# Antibody mutations at an interface with excinuclease ABC subunit C

Target, excinuclease ABC subunit C from Alphaproteobacteria (possibly a single domain): MTEGAFLYIVRCADGSFYIGTTRTALEIRIAQHKAGTFDGYTCTRLPVTLVFSQWFDRVTDAIENERKLKKWSRAKKEAFIRGDFTALKELSARRSRHPPKPTEI

Starting antibody Fv: VH: QVQLVQSGAEVKKPGESVKVSCKASGYSFEDEWFHWVRQAPGQGLEWMGWILLGLGMRQYNEKFKGRVTITADKSTSTAYMELSSLRSEDTAVYYCARLTGDKGYWGQGTTVTVSS VL: DIQMTQSPSSLSASVGDRVTITCKASQNVDDDLAWYQQKPGKAPKLLISSASTLQSGVPSRFSGSGSGTDFTLTISSLQPEDFATYFCQQTYLQIYTFGQGTKVEIK

Predicted structure:
Amino acid sequence: MTEGAFLYIVRCADGSFYIGTTRTALEIRIAQHKAGTFDGYTCTRLPVTLVFSQWFDRVTDAIENERKLKKWSRAKKEAFIRGDFTALKELSARRSRHPPKPTEI
Amino acid sequence: QVQLVQSGAEVKKPGESVKVSCKASGYSFEDEWFHWVRQAPGQGLEWMGWILLGLGMRQYNEKFKGRVTITADKSTSTAYMELSSLRSEDTAVYYCARLTGDKGYWGQGTTVTVSS
Amino acid sequence: DIQMTQSPSSLSASVGDRVTITCKASQNVDDDLAWYQQKPGKAPKLLISSASTLQSGVPSRFSGSGSGTDFTLTISSLQPEDFATYFCQQTYLQIYTFGQGTKVEIK
């Protein structure tokens, strides 16, 4: 018995992104987001638009990738979604893991 | 320097499959997008798909969905494109390509001829 | 799929001429557009990314402009090495489409 899932990204009204997985048909899950009937992040940020999806044969692979993408900055997510692989490569190479210096006040 | 070296020319009959390889050297293979693009004789460029190994992701041109499979082998730094159910219209030069920084890197091309 | 239409399909020009090639998308692609040059028997070469960003090592006589659906490649003063075929390519939402190409020939 194969247990796969979609990984998907929606763009919200405030320009933020929601990244999720679903074993449900993708069209149904996106309709739930658009209707505001999927409790959480997207229901307060309508309207939303599907901007990426990828099927994975194993749900665990979809979840692992969801966790990876959630850690990306908004700039990296935008570069990926618009197909700007040069920008995504540069943002990944320049990414610093140093903590941001607190603003002194 | 980054180099993309493709497998040699292929002659095929309609209904067969072809698998073209693209070996990368001179850089980390897993952090790159590999694209496949073809060009029929005297025609324009046609994008077939891409693979991103670091995330296990790939996308295909809908025209080829169901006939094209793009894969890669990290241990050999080699990307593959397989096109099935070949037709005479699939006669083309097939390129693999990488886009990094302010440069694009293209393989030398692989000619696939489909004739009855 | 997003369709990309180039104009003209071919043109004849002399060294020193200003050449303008247009590319029209069937729907908005923001500035996610690239221009390539291809010479016979060779792989394409990237000239311009993000509609207007000139690639390293590309002569400054090449420039790109536009956003949304209408894009232009300009060669301000054509040189002998510029006789080639030029392609636009959209990269909006990671689904790529090339224009049909514009062949620039010696007049």

Binder residues are marked VH or VL and numbered sequentially along each chain; unmarked residues are the target's. The starting Fv covers a strand running from Val51 to Gln54 and helical surfaces that include Asn65, Lys68, Phe80, Ile81, Phe85 and Lys89. All structures and outcomes here are computed predictions, untested by experiment. Each round mutates the working design, the best so far, and is compared with it.

## CDR-H1 and CDR-H2

Round 1 changes VH His35 to Val and VH Arg58 to Ser. The histidine grazes Phe85, and the arginine's backbone hydrogen-bonds to Gln54. Binding-wise, the variant is predicted to be impaired. It has no reliable pose, and either smaller side chain could be responsible.

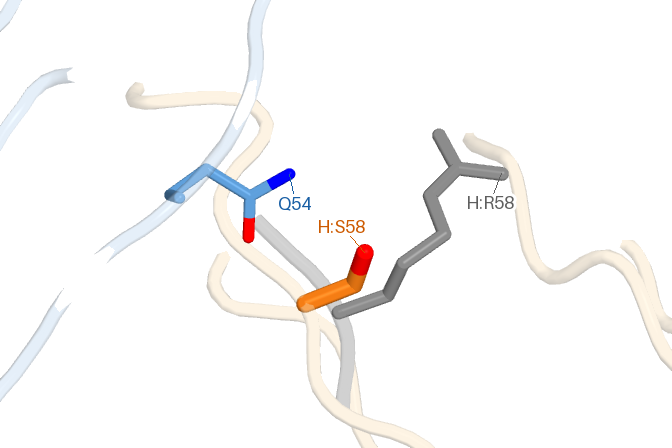
VH Arg58 to Ser beside Gln54, with the old side chain gray, the new one orange and target residues blue. Dashes in these pictures mark polar contacts in a single prediction; the description keeps to bonds found in a majority of the models.

Round 2 changes VH Leu55 to Val. The leucine rests against Lys68 and Trp72, and its backbone hydrogen-bonds to Asn65. The modelled grip on the target loosens. No dependable pose emerges, but the shorter, β-branched valine may lack reach or strain the loop.

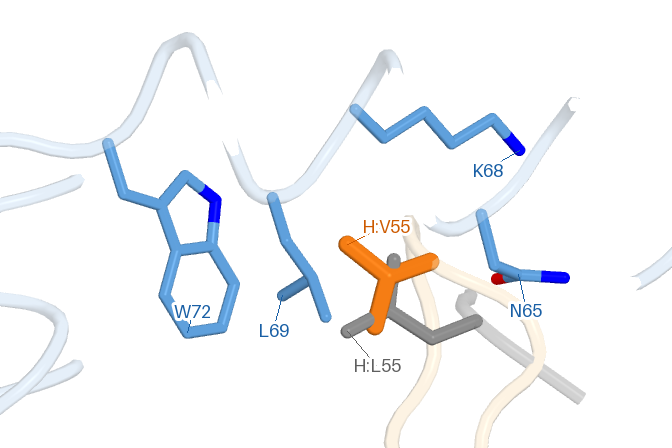
VH Leu55 to Val with Asn65, Lys68, Leu69 and Trp72.

## CDR-L3 and the loops near Phe85

Round 3 changes VL Thr91, which has no stable target contact, to Asn. The variant is predicted to bind more tightly than the working design and replaces it. VL Asn91 hydrogen-bonds to the Arg82 backbone, probably because its amide reaches farther than the threonine hydroxyl. VH Met57 also gains packing against Phe56 and Asn65.

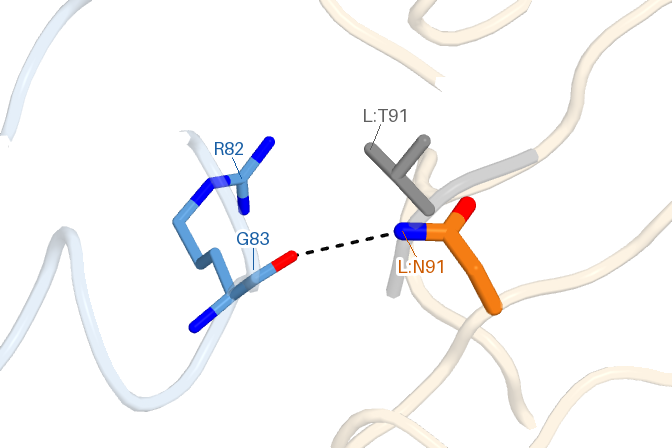
VL Thr91 to Asn with Arg82 and Gly83.

Round 4 changes VH Glu32, which lies against Phe85, to Tyr. Introduced into the working design, the mutation produces a large predicted loss in binding. The variant cannot be placed confidently, leaving the cause unclear.

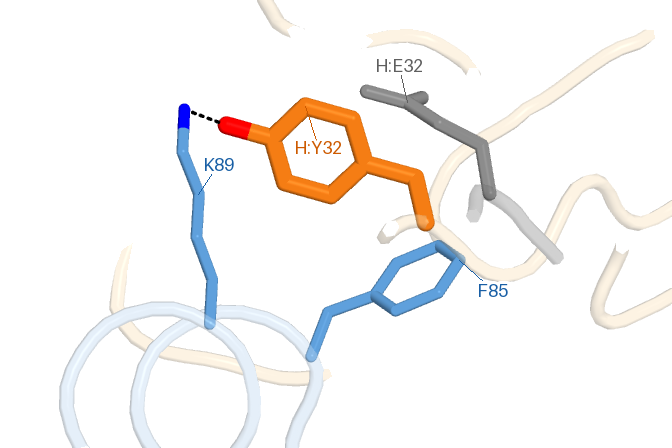
VH Glu32 to Tyr with Phe85 and Lys89.

Round 5 changes VH Gly101 to Ser and VL Leu93 to Met. The glycine has no lasting contact, while the leucine packs against Val51. Given these mutations, the variant is expected to surpass the working design in binding, and both are kept. VL Met93 spreads across Leu50, Val51 and Phe52, and VH Ser101 brushes Asp84, Phe85 and Thr86. A flexible, nonpolar chain plausibly suits this strand, although neither mutation is tested alone.

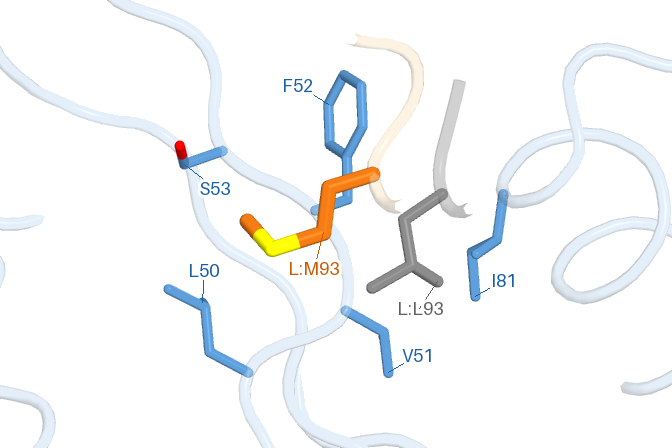
VL Leu93 to Met with Leu50, Val51, Phe52, Ser53 and Ile81.

Round 6 changes those same residues, VH Ser101 to Tyr and VL Met93 to Val. Predicted affinity, with the working design as reference, decreases. VH Tyr101 packs against Arg82 and Asp84, VL Asn91 against Arg82, and VL Tyr92 engages Arg11. However, VL Val93 reaches only Val51, and VH Leu55 loses its bond to Asn65. These losses may outweigh the added contacts.

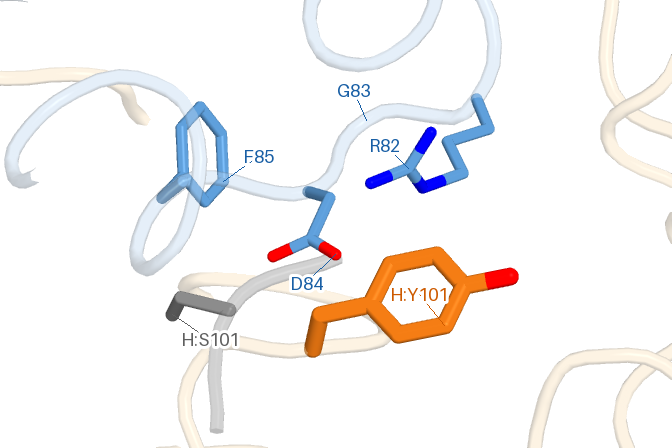
VH Ser101 to Tyr with Arg82, Gly83, Asp84 and Phe85, the old binder overlaid on the new pose.

## The VH loops

Round 7 changes VH Gly54 to Arg and VH Gly56 to Ser. The glycines skim Lys68 and Phe56, respectively. Binding-wise, the variant is predicted to be essentially unchanged, and it is not adopted. Both replacements remain marginal contacts, which may explain the tolerance. Elsewhere, VH Leu55 packs against Asn65, VL Gln94 packs against Arg82 and VH Asp102 hydrogen-bonds to Thr86, without net benefit.

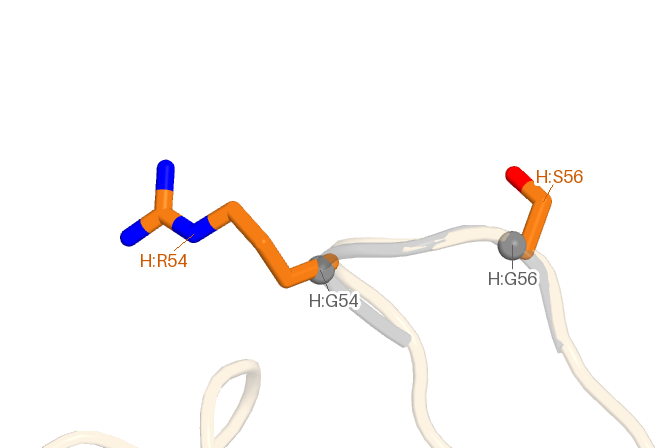
VH Gly54 to Arg and VH Gly56 to Ser, with no target residue near enough to draw.

Round 8 changes VH Glu32, still against Phe85, to Tyr in the current working design. The modelled grip loosens sharply. This time there is a pose, with the tyrosine also packing against Phe85, so the contacts do not explain the loss.

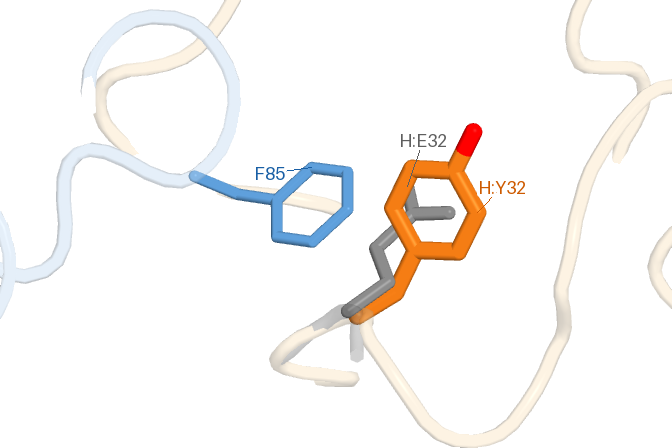
VH Glu32 to Tyr with Phe85.

Round 9 changes VH Asp102, in light contact with Thr86, to Tyr. The variant is predicted to bind far more loosely than the working design. The tyrosine packs against Thr86 and bonds to it through its own backbone, gains that leave the decline unexplained.

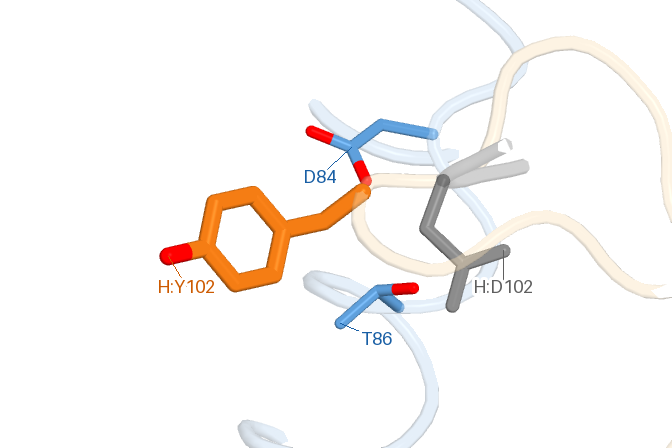
VH Asp102 to Tyr with Asp84 and Thr86.

## CDR-L1 and other rim positions

Round 10 changes VL Asp32, which makes no consistent contact, to Phe. The mutation produces a predicted gain in binding and joins the working design. The ring lies against Ile81 and Arg82, VL Asp31 gains a salt bridge to Arg82, and VL Tyr92 hydrogen-bonds to the Leu50 backbone. The ring probably covers the isoleucine and the arginine's aliphatic stem, surfaces poorly suited to a short carboxylate.

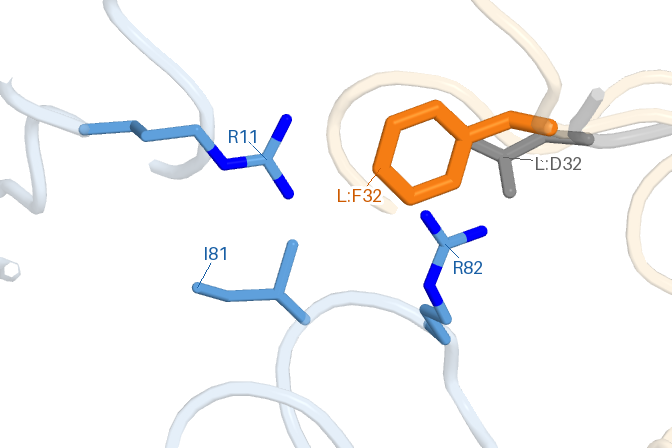
VL Asp32 to Phe with Arg11, Ile81 and Arg82.

Round 11 changes VH Glu32 to Tyr and VH Thr100 to Ser; both original residues pack against Phe85. Given this pair, the variant is expected to roughly equal the working design, which stands. The tyrosine stays on Phe85, while the serine only grazes Gly83, Asp84 and Thr86. The smaller serine might make room for the ring, but VL Phe32 is also new since round 8, so the source of the tolerance is uncertain.

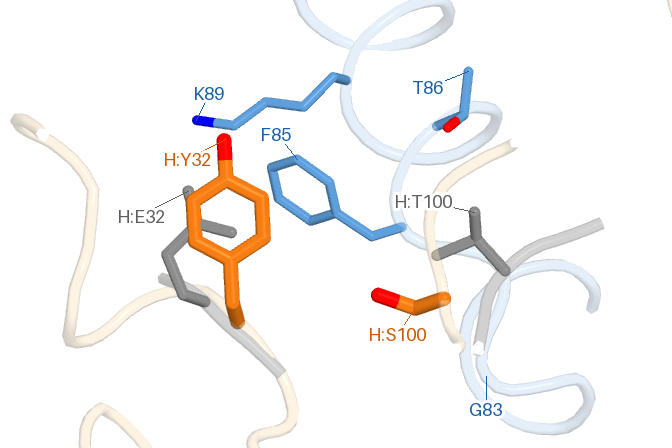
VH Thr100 to Ser and VH Glu32 to Tyr with Gly83, Phe85, Thr86 and Lys89.

Round 12 changes VL Asp30 to Glu and VL Tyr92 to Phe. The aspartate forms a salt bridge with Arg11, and the tyrosine bonds to the Leu50 backbone. Predicted affinity increases, and both mutations carry forward. VL Glu30 keeps the bridge, VL Phe92 trades the hydrogen bond for packing against Val51, and VH Trp50 now meets Phe52. A longer acid or a more nonpolar ring could each help; their effects are not separated.

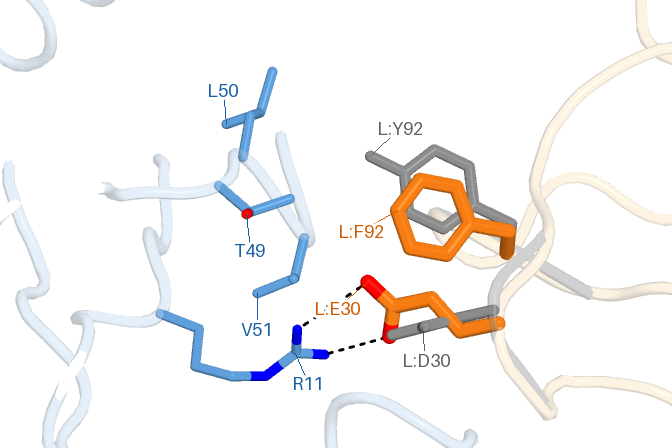
VL Tyr92 to Phe and VL Asp30 to Glu with Arg11, Thr49, Leu50 and Val51.

## The surfaces around Phe80 and Thr86

Round 13 changes VH Met57 to Ser and VL Gln94 to Tyr. The methionine contacts Phe52, Gln54, Phe56, Asn65 and Phe80; the glutamine packs against Phe52 and Ile81 and hydrogen-bonds to the Phe80 backbone. Binding-wise, the variant is predicted to be severely impaired. No trustworthy pose results. Serine may leave a cavity, tyrosine may crowd a snug polar contact, or both.

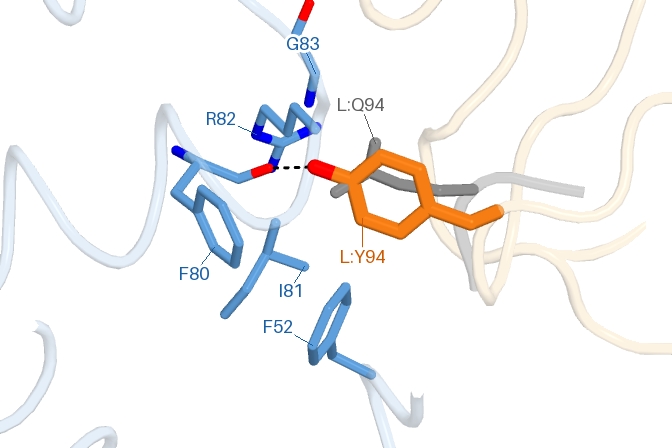
VL Gln94 to Tyr with Phe52, Phe80, Ile81, Arg82 and Gly83.

Round 14 changes VH Asp102, now packed against Thr86, to Tyr. The modelled grip neither tightens nor loosens appreciably, and the aspartate stays. The tyrosine contacts Thr86 and Ala87, its backbone bonds to Asp84, and VH Leu55 packs against Trp72. The contrast with round 9 suggests that the effect depends on the surrounding design.

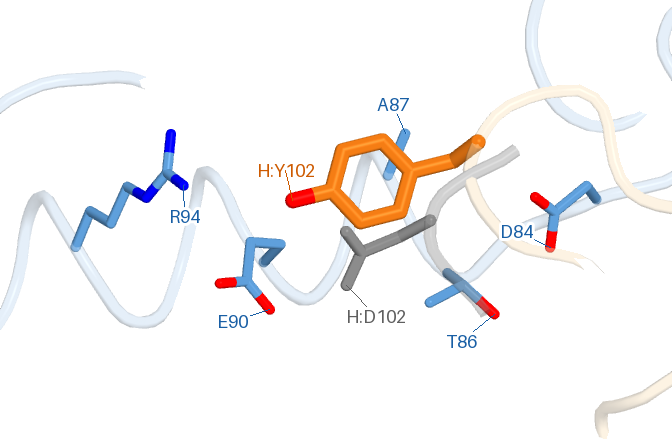
VH Asp102 to Tyr with Asp84, Thr86, Ala87, Glu90 and Arg94.

Round 15 changes VL Ser50 to Lys and VL Met93 to Val. The serine hydrogen-bonds to Arg82, and the methionine covers Leu50 to Phe52. The variant is predicted to bind much more loosely than the working design. The lysine finds no stable partner, and the valine merely brushes Ile81. Charge repulsion from Arg82 and lost strand packing may both contribute.

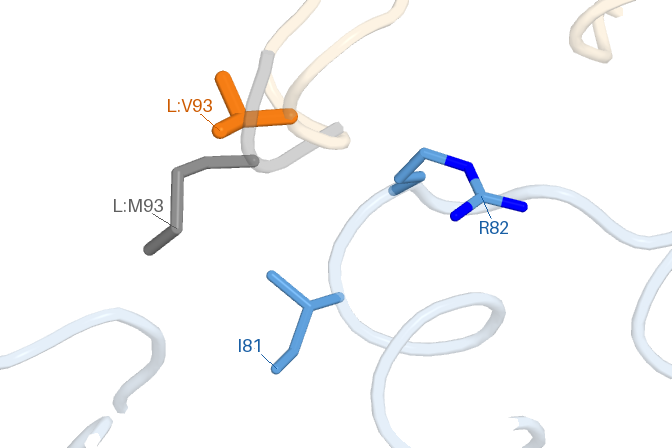
VL Met93 to Val with Ile81 and Arg82, the old binder overlaid on the new pose.

## The resulting interface

The best design comes from round 12 and is predicted to bind far better than the start, with a confidently modelled interface. It carries VH Ser101 and VL Glu30, Phe32, Asn91, Phe92 and Met93.

Its sequence: VH: QVQLVQSGAEVKKPGESVKVSCKASGYSFEDEWFHWVRQAPGQGLEWMGWILLGLGMRQYNEKFKGRVTITADKSTSTAYMELSSLRSEDTAVYYCARLTSDKGYWGQGTTVTVSS VL: DIQMTQSPSSLSASVGDRVTITCKASQNVEDFLAWYQQKPGKAPKLLISSASTLQSGVPSRFSGSGSGTDFTLTISSLQPEDFATYFCQQNFMQIYTFGQGTKVEIK

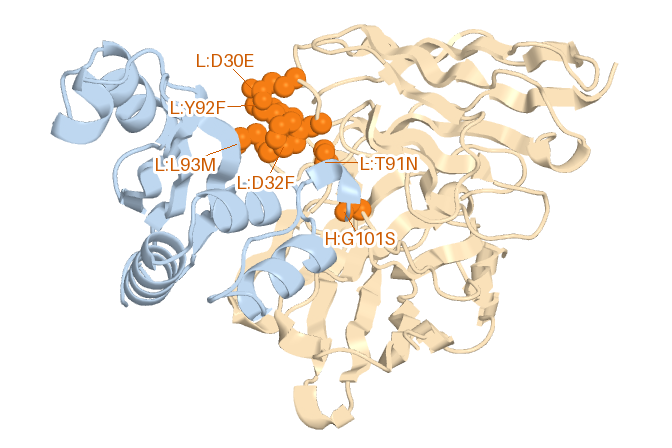
The whole complex, with the target pale blue, the binder pale orange and side chains that differ from the start as orange spheres.

The predictions favor nonpolar coverage of the strand and the adjoining helical surface. VL Phe92, VL Met93 and VH Trp50 cover Leu50 to Phe52, VH Met57 spans Phe52 and Phe80, VH Trp33 meets Phe80 and Phe85, and VL Phe32 lies over Ile81 and Arg82.

Around this core, they favor amides at VL 91, VL 94 and VH 59 for bonding to the target backbone, and serines at VL 50 and VH 101 for Arg82 and Asp84. Acids at VL 30, VL 31 and VH 31 pair with Arg11, Arg82 and Lys89, respectively.

They disfavor valine at VH 55 and, less certainly because the mutations came in pairs, short side chains at VH 57 or VL 93, lysine at VL 50 and tyrosine at VL 94. Tyrosine at VH 32 or VH 102 is best avoided, since those variants are neutral at best and otherwise much weaker in predicted binding.